# A nanobody against ribosomal RNA methyltransferase H

The target was ribosomal RNA large subunit methyltransferase H from Thermoflavifilum, an enzyme that methylates ribosomal RNA. Its site combined helical surfaces with neighbouring loops and the C-terminal tail.

Target sequence: MRIVIWAIAKKTAPGLEEAISEYEERLNRFIPMHTELIPPAQPTTDFQAARRIEADRVLQRLREKDYLVLLDEHGKAFSTSEWAAWMTERQMENISRLIFLIGGAYGVDKQLKQKARLMISLSRLTFPHQLARLILTEQLYRVFTILHHQPYHHES

Starting nanobody: QVQLQESGGGLVQAGGSLRLSCAASGTDLRFFIVGWYRQAPGKERELVAGILSGGATFYADSVKSRFTISRDNAKNTVYLQMNSLKPEDTAVYYCAALDFEGGGAEYWGQGTQVTVSS

Predicted structure:
Amino acid sequence: MRIVIWAIAKKTAPGLEEAISEYEERLNRFIPMHTELIPPAQPTTDFQAARRIEADRVLQRLREKDYLVLLDEHGKAFSTSEWAAWMTERQMENISRLIFLIGGAYGVDKQLKQKARLMISLSRLTFPHQLARLILTEQLYRVFTILHHQPYHHES
Amino acid sequence: QVQLQESGGGLVQAGGSLRLSCAASGTDLRFFIVGWYRQAPGKERELVAGILSGGATFYADSVKSRFTISRDNAKNTVYLQMNSLKPEDTAVYYCAALDFEGGGAEYWGQGTQVTVSS
């Protein structure tokens, strides 16, 4: 199983590249992972059309044995321990790619919500969309430190 | 109880500096994402700067290079150093902490007023 982060964005948010790369490097020591930027729709006032274009680009990239997780503020909020238990279950399944999708500025089309196996929330605080990739990468690293009994995570 | 207490606000002339502090009790901020937010009259609250539990930092474009967030774990305190202040930085500044381990529970301070005069 590999972890893949899909972000609908033209570029990595300014000032975050080094921090994201550090956590990606650390996470790769536990499990193969990479991030792919998926082009957003061009600027438009027709938000439904933009969401559909972006959904089509995601659907074209999906394969058999992919497990799609959507990041959505209305998704399930996991504690770090719940994430660790959930990740253990996914590693025992016949999954080729575990995919975390960070949607674009227009939101996520219904087609993707129907295709997703899980919707999760990282935070109920208002954060800029660009920060989601950094938070997700750090939280995934934190989960794997727990799975491998490393000192990064402290039990509460 | 988790409690956050802001300090360091006040009146300052444009081009001046202030340092805000957010001291925590009832928890260890090492395990939290901590953010500084601000709200000007008639505007929505916005994230100004954030620091993740691992030490990575984030800044809004409007304050980048002028503001610096930092954390002193020994004092259980998060700081916002604000340099080259502008009148548009006038707002109530809030410290907030997000507990990912607790399923995304959030805690807020009471706020501190920052006023930048021309």

Numbering ran sequentially along each chain, without an antibody scheme. All structures and effects on binding were computational predictions, not measurements. Each mutant was built from and compared with the best design so far, called the parent.

## The three CDR loops

The first mutant, I51K with L98I, was predicted to stabilize the complex. The starting nanobody had no reliable pose, but now its Lys51 in CDR2 formed a salt bridge with the target's Glu155, and its Ile98 in CDR3 lay against the target's Ser123, Leu125 and Phe127. Either charge pairing or hydrophobic packing could have helped, and both mutations were kept.

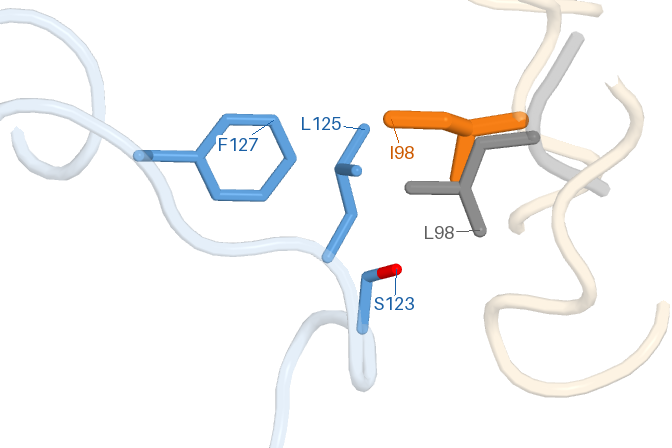
L98I beside Ser123, Leu125 and Phe127, with the old side chain gray, the new one orange and target residues blue. Only one of the repeated predictions is pictured each time, with dashes for its possible hydrogen bonds; the text goes by what most predictions agree on, which may be fewer bonds.

The F31H, L52I mutant was expected to bind about as tightly as the parent. In CDR1, His31 kept phenylalanine's contact with the target's His154 but lost Arg142, while Ile52 exchanged the target's Ile135 for Tyr23. The nanobody's links to the target's Glu155 also vanished, suggesting that the salt bridge was not indispensable. The parent stayed.

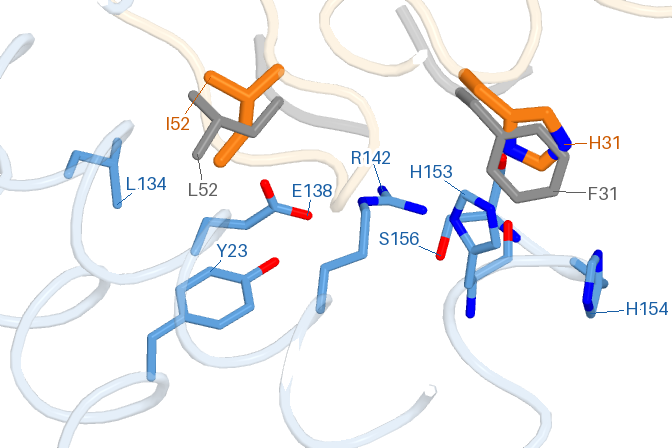
L52I and F31H with the target's Tyr23, Leu134, Glu138, Arg142 and His154.

Next came I33A with I98F, which diminished predicted binding. The two isoleucines had covered the target's Ile135 and its Leu125–Phe127 patch, respectively, and the mutant could not be placed reliably. Alanine may have been too small, or phenylalanine too bulky.

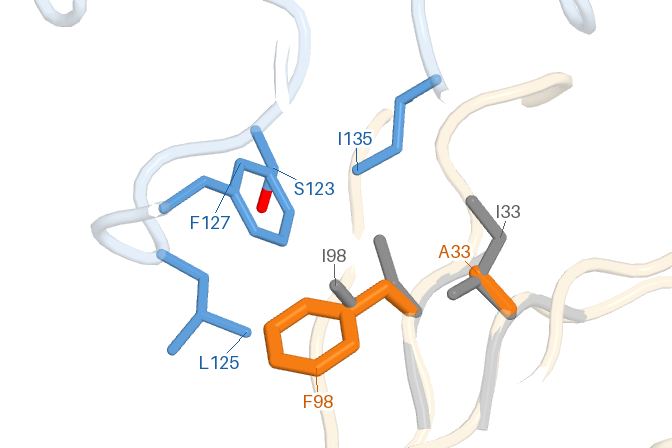
I98F and I33A laid onto the parent's pose, near the target's Leu125, Phe127 and Ile135.

Together, F100L, E101L and E106D destabilized the modelled complex. In the parent's CDR3, Phe100 had rested on the target's Leu122, Ile135 and Gln139, Glu101 had paired with its Arg142, and Glu106 had touched its Leu125. No dependable pose remained, perhaps because a ring and a salt bridge went at once.

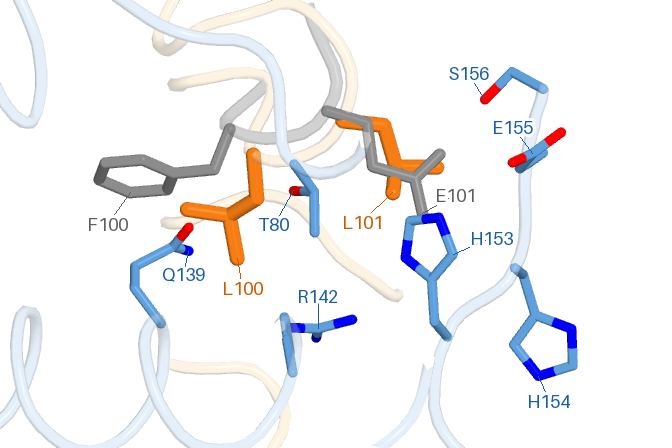
F100L and E101L with the target's Thr80, Gln139 and Arg142.

## The helical face and adjoining loops

The G54L, G102R mutant was expected to bind more tightly than the parent. Gly54 in CDR2 had only grazed the target, whereas Leu54 nestled among its Tyr23, Arg26, Glu138, Tyr141 and His153 and made a backbone hydrogen bond to Glu138. Position 102 had no stable contact before or after. Filling the largely aromatic hollow was thus the likelier explanation, though it was not tested alone. Both mutations were carried forward.

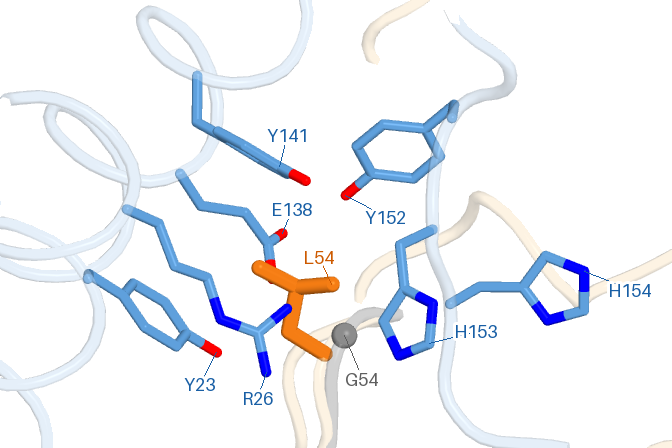
G54L among the target's Tyr23, Arg26, Glu138, Tyr141 and His153.

Three CDR3 mutations followed, A96L, I98L and F100Y, and they enhanced predicted binding. Leu96 reached the target's Leu125, which alanine had not, while the restored Leu98 touched that patch more lightly than isoleucine. Tyr100 preserved phenylalanine's contacts, and its hydroxyl added a hydrogen bond to the backbone of the target's Leu122. The gains plausibly outweighed the looser packing, and this mutant became the parent.

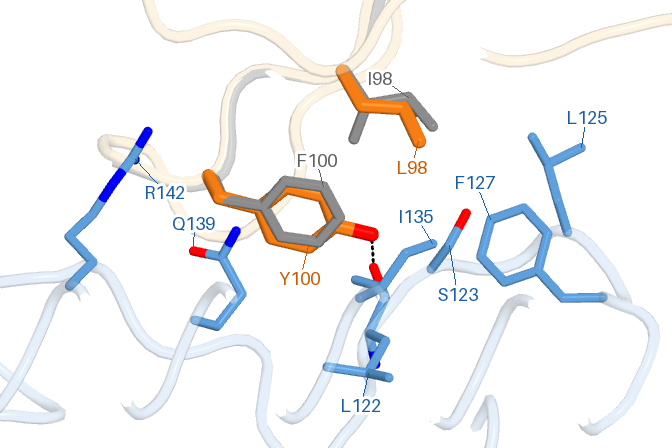
F100Y and I98L with the target's Leu122, Leu125, Phe127, Ile135 and Gln139.

I33D with L52F was predicted to destabilize the complex severely. Ile33 had packed against the target's Ile135, and Leu52 against its Tyr23, Leu134, Ile135 and Glu138. The mutant had no trustworthy pose. A carboxylate beside this greasy surface would be costly to bury, and the larger ring may not have fitted.

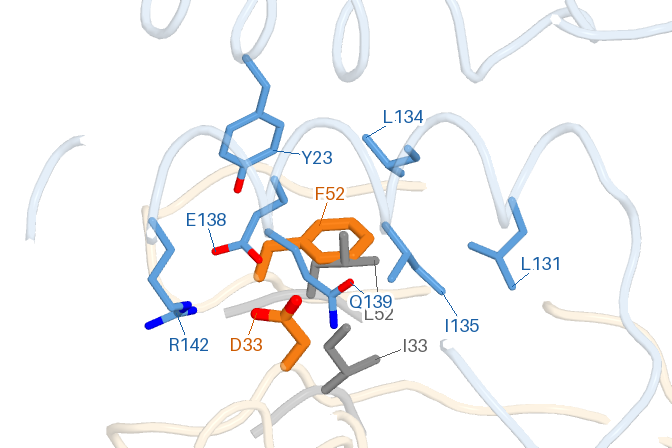
L52F and I33D near the target's Tyr23, Leu134, Ile135 and Glu138.

With I33V and G104A, the nanobody was expected to bind more tightly. Val33 merely brushed the target's Ile135, where isoleucine had packed, and Ala104, like glycine, only skimmed its Leu122 loop. The gains lay elsewhere: the nanobody's framework Leu47 met the target's Pro128, and the backbones of its Ala56 and Glu101 hydrogen-bonded to the target's Tyr23 and Thr80, respectively. The nanobody may have seated itself differently. Both mutations were retained.

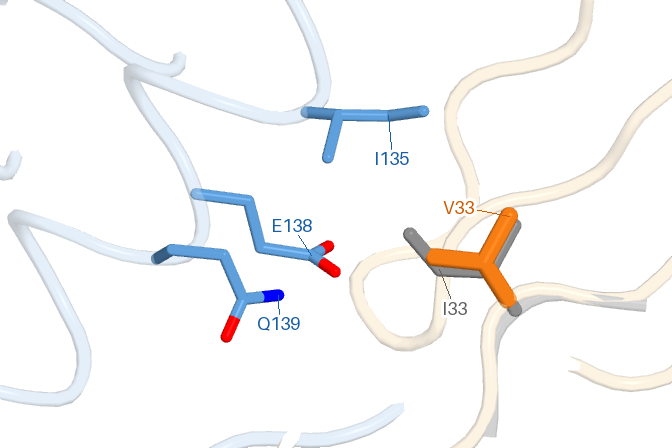
I33V beside the target's Ile135, Glu138 and Gln139.

## CDR2 and the CDR3 tip

The next pair, A56M and Y100L, sharply diminished predicted binding. Met56 spread over the target's Ala19, Glu22 and Tyr23 but lost alanine's backbone hydrogen bond to Tyr23. Leu100 still touched the target's Ile135 and Gln139, yet gave up tyrosine's bonds to Thr80 and Leu122. The extra packing apparently could not replace those bonds.

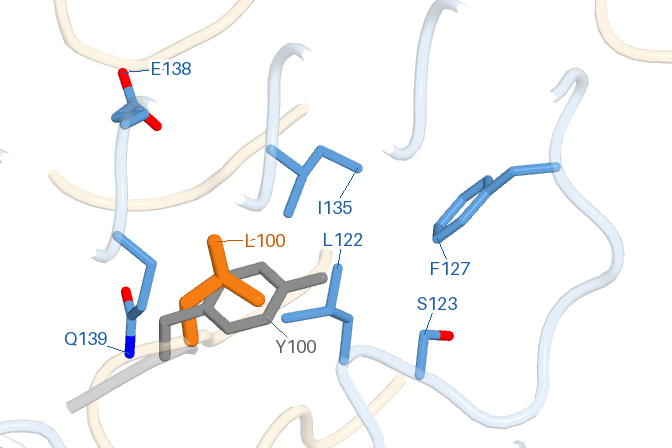
Y100L with the target's Leu122, Ile135 and Gln139.

S53L with Y100P greatly destabilized the modelled complex, leaving no reliable pose. Ser53 had hydrogen-bonded to the target's Glu138 through both side chain and backbone, and to the backbone of its Glu155. Leucine has no hydroxyl, and proline has neither tyrosine's ring nor a backbone NH, so either mutation could have broken an anchor.

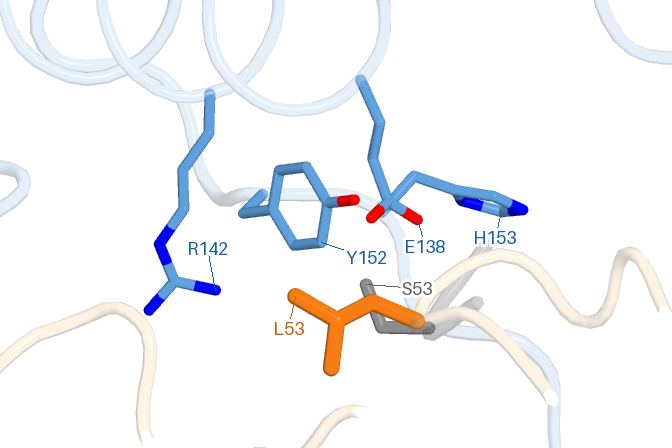
S53L near the target's Glu138, Arg142, Tyr152 and His153.

The K51S, S53G, G103D mutant was expected to bind far more weakly. Ser51 lost the salt bridge to the target's Glu155, and Gly53 kept only the backbone bond to its Glu138. Unlike glycine, Asp103 bonded to the backbone of the target's Ser79, but it sat near the like-charged Glu82. Lost polar links and repulsion probably both contributed.

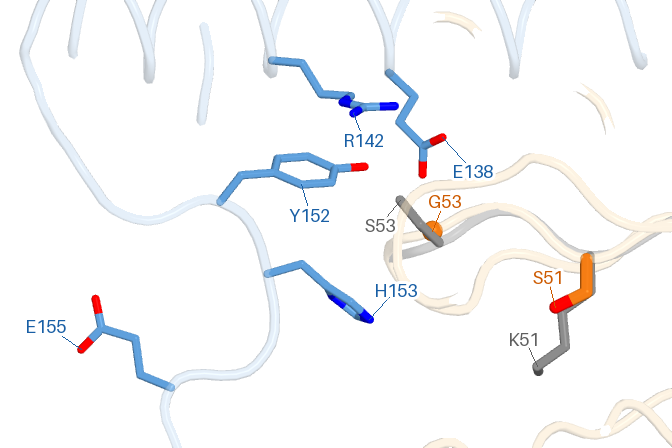
S53G and K51S with the target's Glu138 and Glu155.

Y100R was then combined with G103Q, and predicted binding fell steeply. Arg100 kept the backbone bond to the target's Thr80 and bonded to Gln139, but abandoned Leu122 and Ile135. Gln103 lost even glycine's faint contact with the target. A flexible, charged chain seemed a poor substitute for a ring in this partly hydrophobic pocket.

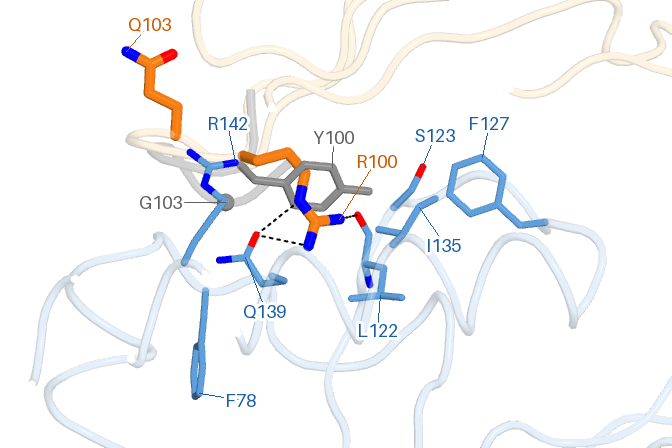
Y100R and G103Q with the target's Phe78, Leu122, Ile135 and Gln139.

L98P with E101I was predicted to destabilize the complex markedly, and no credible pose emerged. Leu98 had lain on the target's Phe127, and Glu101 had paired backbone to backbone with its Thr80. Proline and a β-branched residue both restrict the backbone, so CDR3 may have lost its shape.

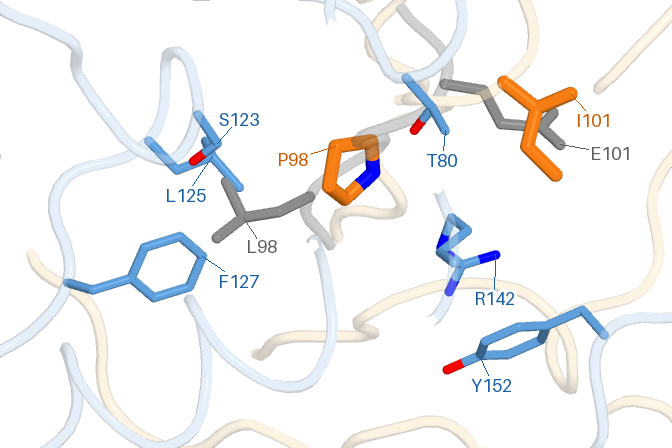
E101I and L98P near the target's Thr80, Leu125 and Phe127.

The Y100H, G103A mutant was expected to bind more weakly. His100 still bonded to the backbone of the target's Leu122 but lost Ile135 and Thr80, while Ala103 settled on the target's Ala77 and Phe78. The smaller ring seemed to do only part of tyrosine's job.

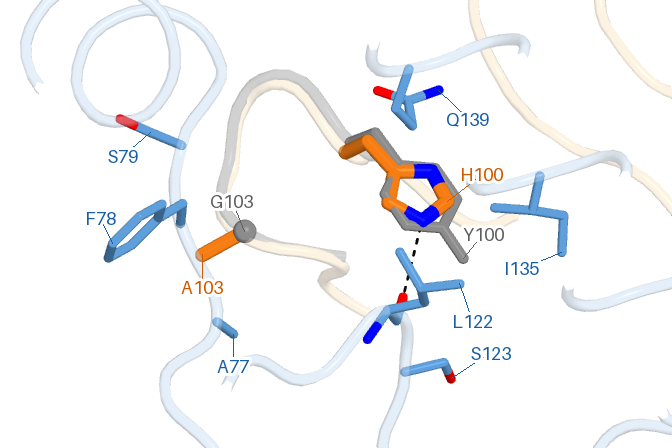
Y100H and G103A with the target's Ala77, Phe78, Leu122, Ile135 and Gln139.

V33W with A56K greatly diminished predicted binding. Val33 had sat lightly by the target's Ile135, and Ala56 had packed on and bonded to its Tyr23. The mutant could not be placed with confidence, possibly because these positions lacked room for large side chains.

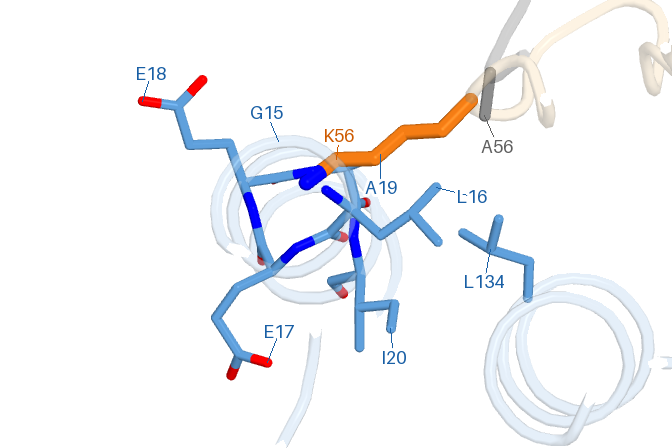
A56K laid onto the parent's pose, near the target's Leu16, Ala19 and Leu134.

## What the target wants from a binder

The best design carried I33V, I51K, G54L, A96L, F100Y, G102R and G104A. It had a confidently modelled interface and was predicted to bind far better than the start.

Final sequence: QVQLQESGGGLVQAGGSLRLSCAASGTDLRFFVVGWYRQAPGKERELVAGKLSLGATFYADSVKSRFTISRDNAKNTVYLQMNSLKPEDTAVYYCLALDYERGAAEYWGQGTQVTVSS

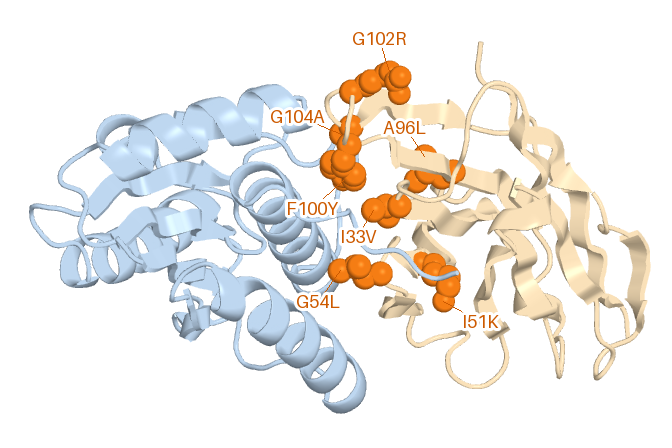
The final complex, with the target pale blue, the nanobody pale orange and side chains that differ from the start as orange spheres.

Because mutations came in groups, individual preferences remained inferences. In CDR2, the predictions favored aliphatic side chains at 52 and 54 against the target's helices, serine at 53 for the target's Glu138, lysine at 51 for its Glu155, and a small residue at 56 beside its Tyr23. In CDR3, they favored tyrosine at 100, combining packing with hydrogen bonds, glutamate at 101, and aliphatic residues at 96 and 98 over the target's Leu125 and Phe127. Position 33 in CDR1 suited valine or isoleucine.

The predictions disfavored mutants with charge or a large size change at 33, long side chains at 56, loss of the hydroxyl at 53, proline at 98 or 100, or any tested replacement for Tyr100.